# Designing a nanobody against 4-oxalocrotonate tautomerase

The target is 4-oxalocrotonate tautomerase from Alteromonadales: MPIQVIMSEGLVSKRSAQVLHQQLGQIFLDNHEISDNRFMLPNIVGEVVFVDRELTFSGLAVSPLVIVELRVPAFTFATEVQKKRFISEATELVLSHTHGKLSKESIWVNAVYTVDGMWGIAGQAYTNAQLQQAIVNAE

The starting nanobody, numbered sequentially along its chain, is: QVQLQESGGGLVQAGGSLRLSCAASGNVDIDDVWGWYRQAPGKEREFVAAILTSGRLFYADSVKGRFTISRDNAKNTVYLQMNSLKPEDTAVYYCASNGLKYWGQGTQVTVSS

This is the structural model for those sequences.
Amino acid sequence: MPIQVIMSEGLVSKRSAQVLHQQLGQIFLDNHEISDNRFMLPNIVGEVVFVDRELTFSGLAVSPLVIVELRVPAFTFATEVQKKRFISEATELVLSHTHGKLSKESIWVNAVYTVDGMWGIAGQAYTNAQLQQAIVNAE
Amino acid sequence: QVQLQESGGGLVQAGGSLRLSCAASGNVDIDDVWGWYRQAPGKEREFVAAILTSGRLFYADSVKGRFTISRDNAKNTVYLQMNSLKPEDTAVYYCASNGLKYWGQGTQVTVSS
């Protein structure tokens, strides 16, 4: 499950970015009550992408920016509570690491659903049902 | 409009403990996100701990298991309990509140070997 964090260069150190990425993965797992799941934990993957600070934009102007994007199975974020809690906590974690260099208005949190049957892990295609079963079997 | 005052810093030997306090006054939203940060001489300010609006706690890897953030809503106060202190914990410690818009003036922590 890829978690990508795109941010203007200079907002955080590499060490803080590593901690932030780990924390974002952890709140996803906790929010779905799968924090110790032996299938999902190793499949929390992703990266932090630093973008030249002159090449991030808000309001049609050069501006500091953070975008958190998750590519997730369609059965995740199934409830309004799960969506609201993740967005709130992810935003607050970004604020915590940027030390006042960024306002809430410059933080975006989005989830993108993968097409059913196109969840490729280690060369194997999974449907949403097959992923759910793999998670249940590894509880 | 919001004022933050850190206290509880000082000189301590390695392996010792300190408890930092951050008292908030004014139109503070104590149920917002709170953070503790530190800055050592010649270094950038770094994240230490946060307590989120949800009440969930997060720590920098360097302080996990040694430091504990907490809050007391009745006193408008956030705490940082620091145990098993190391010389590398020497820094000025700052608290921040209300989406990290407001910052205290800082309190010095010095850990001697």
């Amino acid at each position: 499950m890829p978690i990508q964090v795109i941010m203007s260069e200079g907002l955080v150190s590499k060490r803080s970015a590593q901690v932030l990425h780990q924390q974002l993965g952890q709140i996803f797992l906790d929010n779905h009550e799968i924090s110790d799941n032996r299938f999902m934990l190793p499949n929390i993957v992703g990266e932090v992408v630093f973008v030249d600070r002159e090449l991030t934009f808000s309001g049609l102007a050069v501006s500091p920016l953070v975008i958190v994007e998750l590519r997730v199975p369609a059965f995740t974020f199934a409830t309004e509570v799960q969506k609201k809690r993740f967005i709130s906590e992810a935003t607050e974690l970004v604020l915590s690491h940027t030390h006042g260099k960024l306002s809430k208005e410059s933080i975006w949190v989005n989830a993108v659903y993968t097409v059913d049957g196109m969840w490729g892990i280690a060369g194997q295609a999974y449907t949403n049902a097959q992923l759910q079963q793999a998670i249940v079997n590894a509880e | 409009q919001v004022q933050l005052q850190e206290s509880g810093g000082g000189l301590v030997q390695a392996g010792g403990s300190l408890r930092l306090s951050c008292a908030a006054s004014g139109n503070v939203d104590i149920d917002d996100v709170w953070g503790w940060y530190r800055q050592a001489p010649g270094k950038e300010r770094e994240f230490v701990a946060a307590i989120l609006t949800s009440g969930r706690l997060f720590y920098a890897d360097s302080v996990k298991g040694r430091f504990t953030i907490s809050r007391d809503n009745a006193k408008n106060t956030v705490y940082l309990q620091m145990n098993s202190l190391k010389p590398e914990d020497t820094a000025v410690y700052y608290c921040a509140s209300n989406g990290l818009k407001y910052w205290g003036q800082g309190t010095q922590v010095t850990v001697s070997s």

All structures and binding effects described here are computed, and none has been checked by experiment.

1. The first candidate combines S54V and L100E. In the starting design, the binder's Ser54 in CDR2 hydrogen-bonds to target Glu89, and Leu100 in CDR3 rests against target Leu95 and Ser96. Predicted affinity decreases sharply, and no reliable binding arrangement emerges. Valine lacks the hydroxyl that serine offers Glu89, while glutamate brings a charge next to a nonpolar leucine. Either could be responsible.

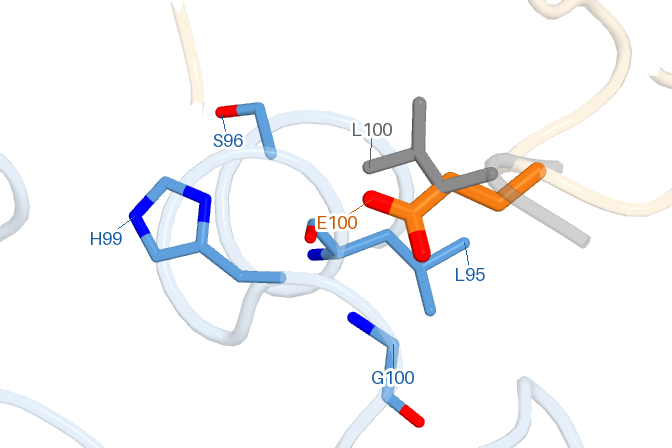
L100E near target Leu95 and Ser96, with the old side chain in gray, the new one in orange and target residues in blue. The close-ups each come from a single predicted structure, whose polar contacts are dashed; only those that persist from model to model count as bonds in the text.

2. L52H changes a CDR2 leucine that lies against the target's helical residues Glu89, Glu92 and Leu93. This candidate is expected to be a weaker binder than the starting design. Histidine hydrogen-bonds to target Ser88 and still touches Glu89, but leaves Glu92 and Leu93. The binder shifts, gaining a salt bridge from its Glu44 to target Lys101 while its Tyr37 loses hold of target Ser96. The new polar contacts apparently do not make up for the original fit.

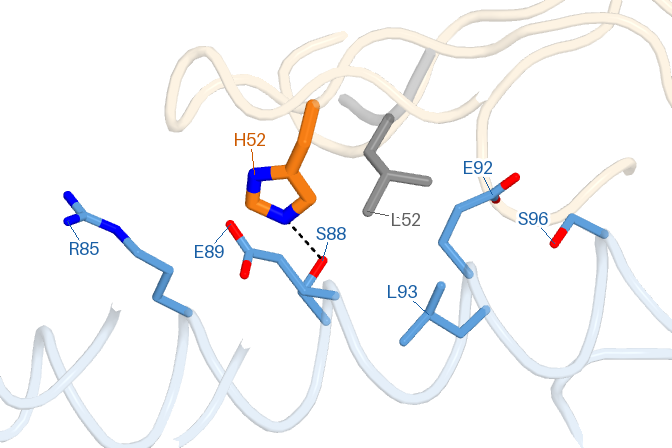
L52H with target Ser88, Glu89, Glu92 and Leu93.

3. R56W replaces the CDR2 arginine that forms salt bridges with target Asp30 and Glu89, close to the like-charged Arg85. The candidate is predicted to bind far worse, and its position on the target is uncertain. Tryptophan is bulky and neutral, so it cannot pair with either carboxylate. Those salt bridges probably outweigh any repulsion from Arg85.

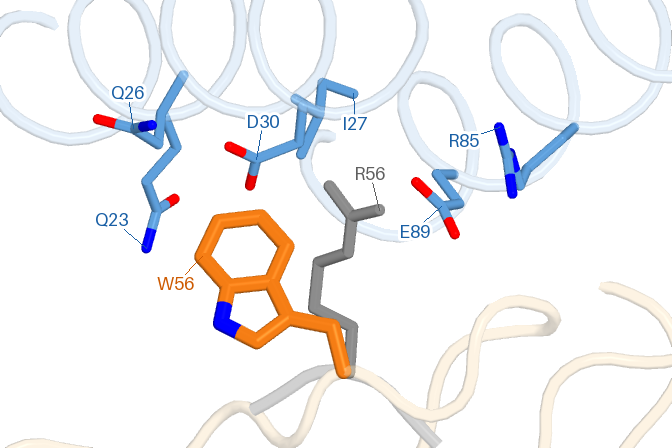
R56W beside target Asp30, Arg85 and Glu89.

4. This candidate carries L52I, R56T, F58N and L100Y. Besides the binder's Leu52, Arg56 and Leu100, met above, it changes Phe58, whose ring sits against target Gln23, Ile27 and Leu93. Predicted affinity decreases, and the binder settles in a shifted position. Ile52 keeps target Glu92 and Leu93, Thr56 touches Gln23 and Leu93, Asn58 hydrogen-bonds to Gln23, Ser96 and His97, and Tyr100 meets Leu95, His99 and Gly100. Losing the arginine's salt bridges and the ring's nonpolar contacts may cost more than these additions return, though no single mutation can be blamed.

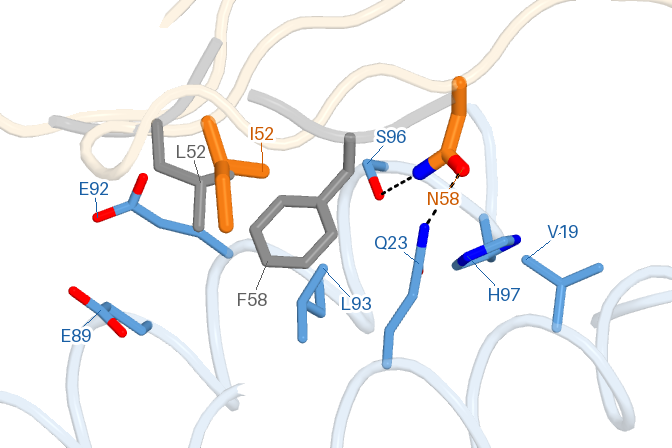
L52I and F58N among target Gln23, Glu92, Leu93, Ser96 and His97.

5. T53N, F58Y, Y59E and L100Y come together. The binder's Thr53 hydrogen-bonds to target Glu92 through both backbone and side chain, and Tyr59 only grazes target Val19 and Gln23. Phe58 and Leu100 cover the patches around target Leu93 and Leu95, respectively. The result is expected to be a much weaker binder, with no dependable model of the complex. Asparagine may disturb the pairing with Glu92, or a tyrosine hydroxyl may fit poorly beside Ile27 and Leu93, but the causes cannot be separated.

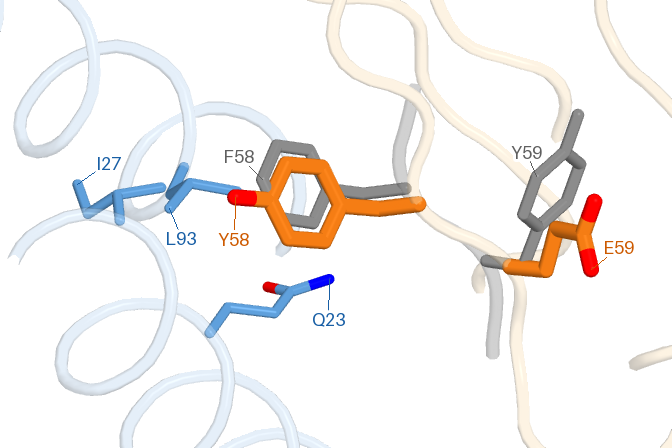
F58Y and Y59E with target Gln23, Ile27 and Leu93.

6. L100M alone alters the CDR3 residue that touches target Leu95 and Ser96. Predicted affinity increases, and this candidate becomes the running best. Methionine keeps the contact with Ser96 but not Leu95, and the binder's Phe47 also draws away from Ser96. The contacts do not explain the gain, although a flexible, unbranched nonpolar chain may settle here more easily.

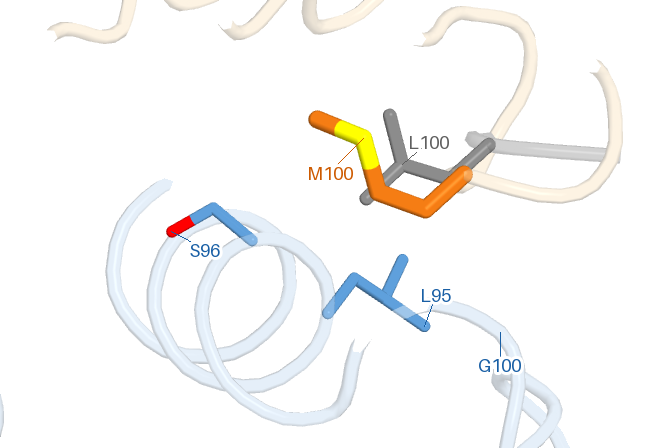
L100M near target Leu95, Ser96 and Gly100.

7. T53I, R56L, F58L and G99D are added to the running best. The binder's Thr53 bonds to target Glu92, Arg56 pairs with Asp30 and Glu89, Phe58 covers Ile27 and Leu93, and Gly99 in CDR3 just brushes Leu95. The candidate is predicted to bind far worse and cannot be placed with confidence. CDR2 gives up a hydroxyl, a positive charge and an aromatic ring at once, a likely explanation that says little about G99D itself.

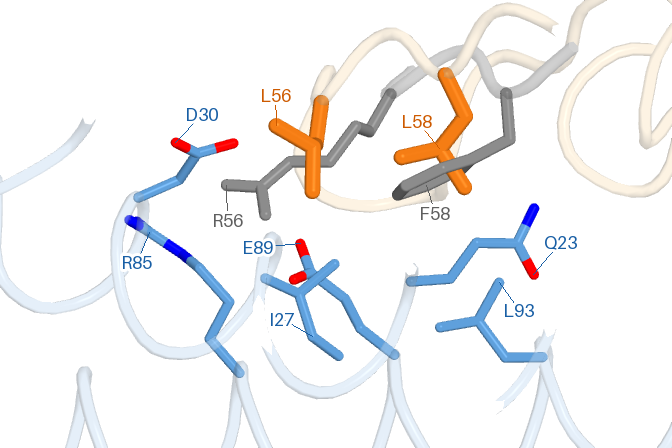
R56L and F58L facing target Ile27, Asp30, Glu89 and Leu93.

8. V33L is paired with G99D. The binder's Val33 in CDR1 touches target Glu92, while Gly99 has no side chain and makes only marginal contact with target Leu95. This candidate is expected to be a stronger binder, and both mutations join L100M in the running best. The longer Leu33 reaches Leu95 as well as Glu92. Asp99 lies against Leu95 and forms a salt bridge with Lys104 in a target loop. Extra nonpolar contact and a matched charge plausibly both help, but their shares are unknown.

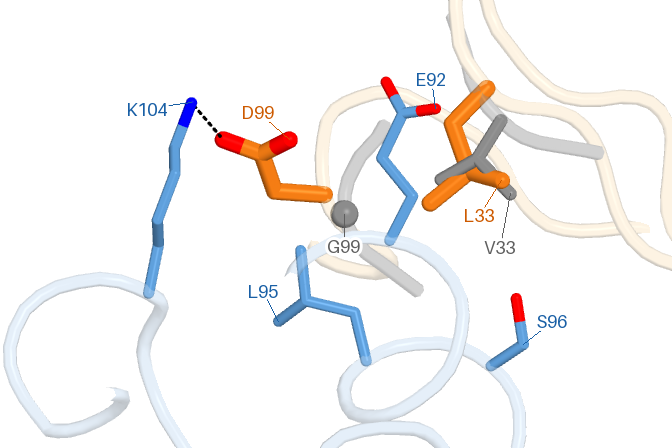
V33L and G99D with target Glu92, Leu95 and Lys104.

9. L57T changes a CDR2 residue that has no lasting contact with the target. Predicted affinity is essentially unchanged, so the running best keeps its leucine. Threonine makes no steady contact either, which suggests that this side chain matters little to the interface despite sitting between the binder's Arg56 and Phe58.

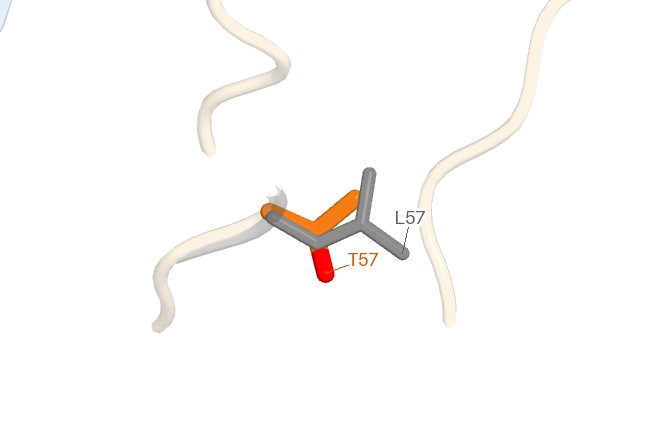
L57T, with no target residue near enough to be drawn.

10. L52W and R56W put two tryptophans into CDR2. In the running best, Leu52 fits against target Glu89, Glu92 and Leu93, and Arg56 forms a salt bridge with target Asp30. Predicted affinity decreases steeply, and modeling yields no trustworthy complex. R56W alone had a similar effect, so this candidate cannot show whether the large ring at position 52 adds a penalty of its own.

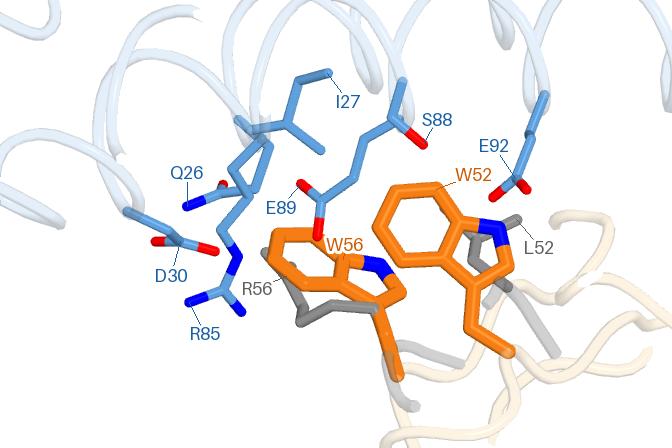
L52W and R56W laid onto the earlier design's pose, near target Asp30, Glu89 and Glu92.

11. W34V shrinks a CDR1 residue that does not steadily touch the target. The candidate is predicted to bind worse than the running best. Valine also stays clear of the target, but the binder's Thr53 lies less closely against target Glu92 and Met100 leaves Ser96, while Arg56 gains Ile27. The effect is presumably indirect, with the large tryptophan helping to support nearby loops.

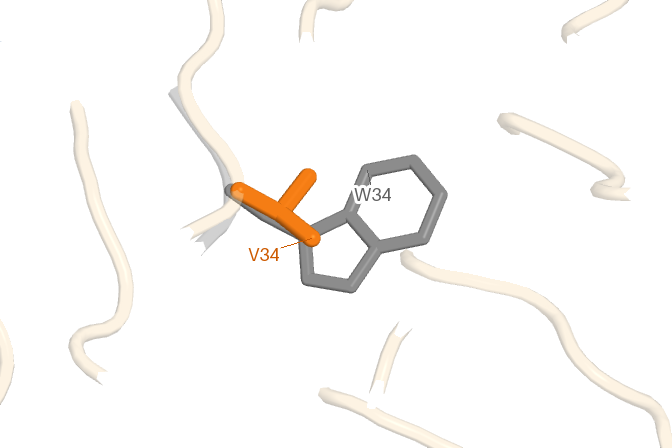
W34V, with no target residue within drawing distance.

12. L52I is combined with Y59R. The binder's Leu52 contacts target Glu89, Glu92 and Leu93, whereas Tyr59 skims Val19 and Gln23. The candidate is expected to be a far weaker binder. Ile52 loses target Leu93, and Arg59 hydrogen-bonds to Gln23 through its backbone. The binder's Ser54 also fits less closely against target Glu89, and Met100 leaves Ser96. Isoleucine branches nearer the backbone than leucine and may suit this spot less well, but Y59R could contribute too.

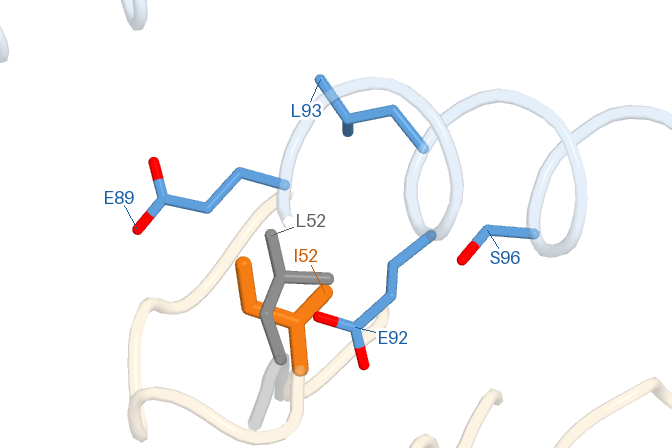
L52I against target Glu89, Glu92 and Leu93.

13. I30M, D31S and W34V in CDR1 are joined by N98G in CDR3. None of the old residues has a steady contact with the target. Predicted affinity increases, and the whole set enters the running best. The new residues make no steady contacts either, but the binder's Arg56 now lies against target Ile27 and Glu89, and Met100 reaches Leu95, while Phe47 and Thr53 lose some close contact. The loops may be settling differently, although the contacts give no clear explanation. W34V was unfavorable alone, so either its effect depends on its neighbors or the other mutations outweigh it.

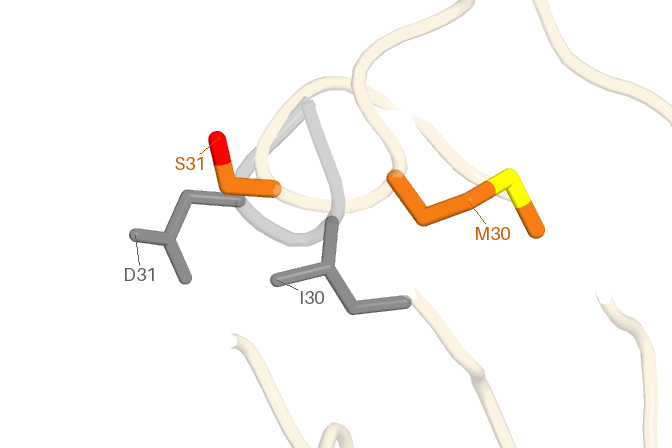
I30M and D31S, with no target residue close enough to appear.

14. This candidate brings L52R, T53R, R56Y and D99W. The binder's Leu52 rests on the helix around target Glu92, Thr53 hydrogen-bonds to that glutamate, Arg56 pairs with Asp30 and Glu89, and Asp99 pairs with Lys104. It is predicted to bind much worse, with no credible placement on the target. Arginines might seem suited to an acidic surface, but here they may crowd a close fit, while the aromatic replacements remove established salt bridges.

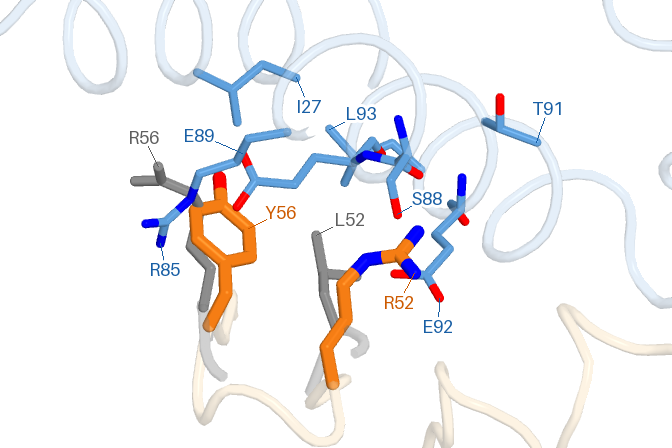
L52R and R56Y laid onto the earlier design's pose, near target Arg85, Glu89, Glu92 and Leu93.

15. L33T changes the CDR1 leucine that spans target Glu92 and Leu95. Predicted affinity decreases greatly. Threonine gains a hydrogen bond to Glu92 but no longer reaches Leu95. The binder's Met100 also loses Leu95, and its framework Arg45 loses a hydrogen bond to target His99. As with the move from valine to leucine, the result suggests that this position benefits from nonpolar reach toward Leu95, which a new hydrogen bond does not replace.

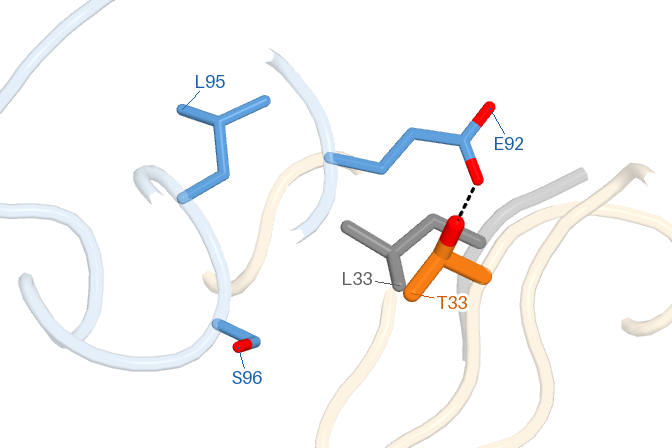
L33T beside target Glu92, Leu95 and Ser96.

The best design overall is candidate 13, which carries I30M, D31S, V33L, W34V, N98G, G99D and L100M. It has a confidently modeled interface and is predicted to bind far better than the starting nanobody.

Its sequence is: QVQLQESGGGLVQAGGSLRLSCAASGNVDMSDLVGWYRQAPGKEREFVAAILTSGRLFYADSVKGRFTISRDNAKNTVYLQMNSLKPEDTAVYYCASGDMKYWGQGTQVTVSS

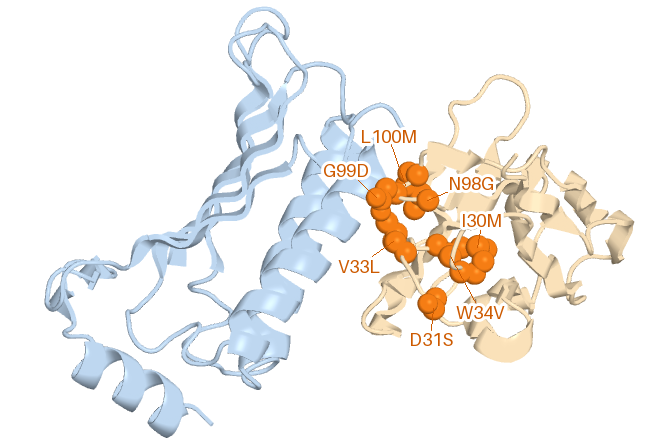
The whole final complex, with the target in pale blue, the binder in pale orange and side chains that differ from the start as orange spheres.

For this target, the predictions favor keeping the CDR2 contacts intact. Binder Leu52 and Phe58 supply nonpolar surfaces around target Leu93 and Ile27, the small hydroxyl-bearing Thr53 and Ser54 bond to Glu92 and Glu89, and Arg56 supplies a positive charge for Asp30 and Glu89. The evidence is most direct for Leu52 and Arg56, since the others changed only in combinations.

Around target Leu95, the predictions favor nonpolar side chains with reach, namely leucine at binder position 33 and methionine at 100, along with an aspartate at 99 to meet target Lys104. The framework's Tyr37, Arg45 and Trp103 complete the interface at target Ser96 and His99, though they were never varied.

The predictions argue against trading Arg56 for an aromatic residue, putting a short polar side chain at 33, or giving up the fit of Leu52 for a new hydrogen bond. Residues without target contacts, such as binder position 34, can still matter and are best judged together with their neighbors.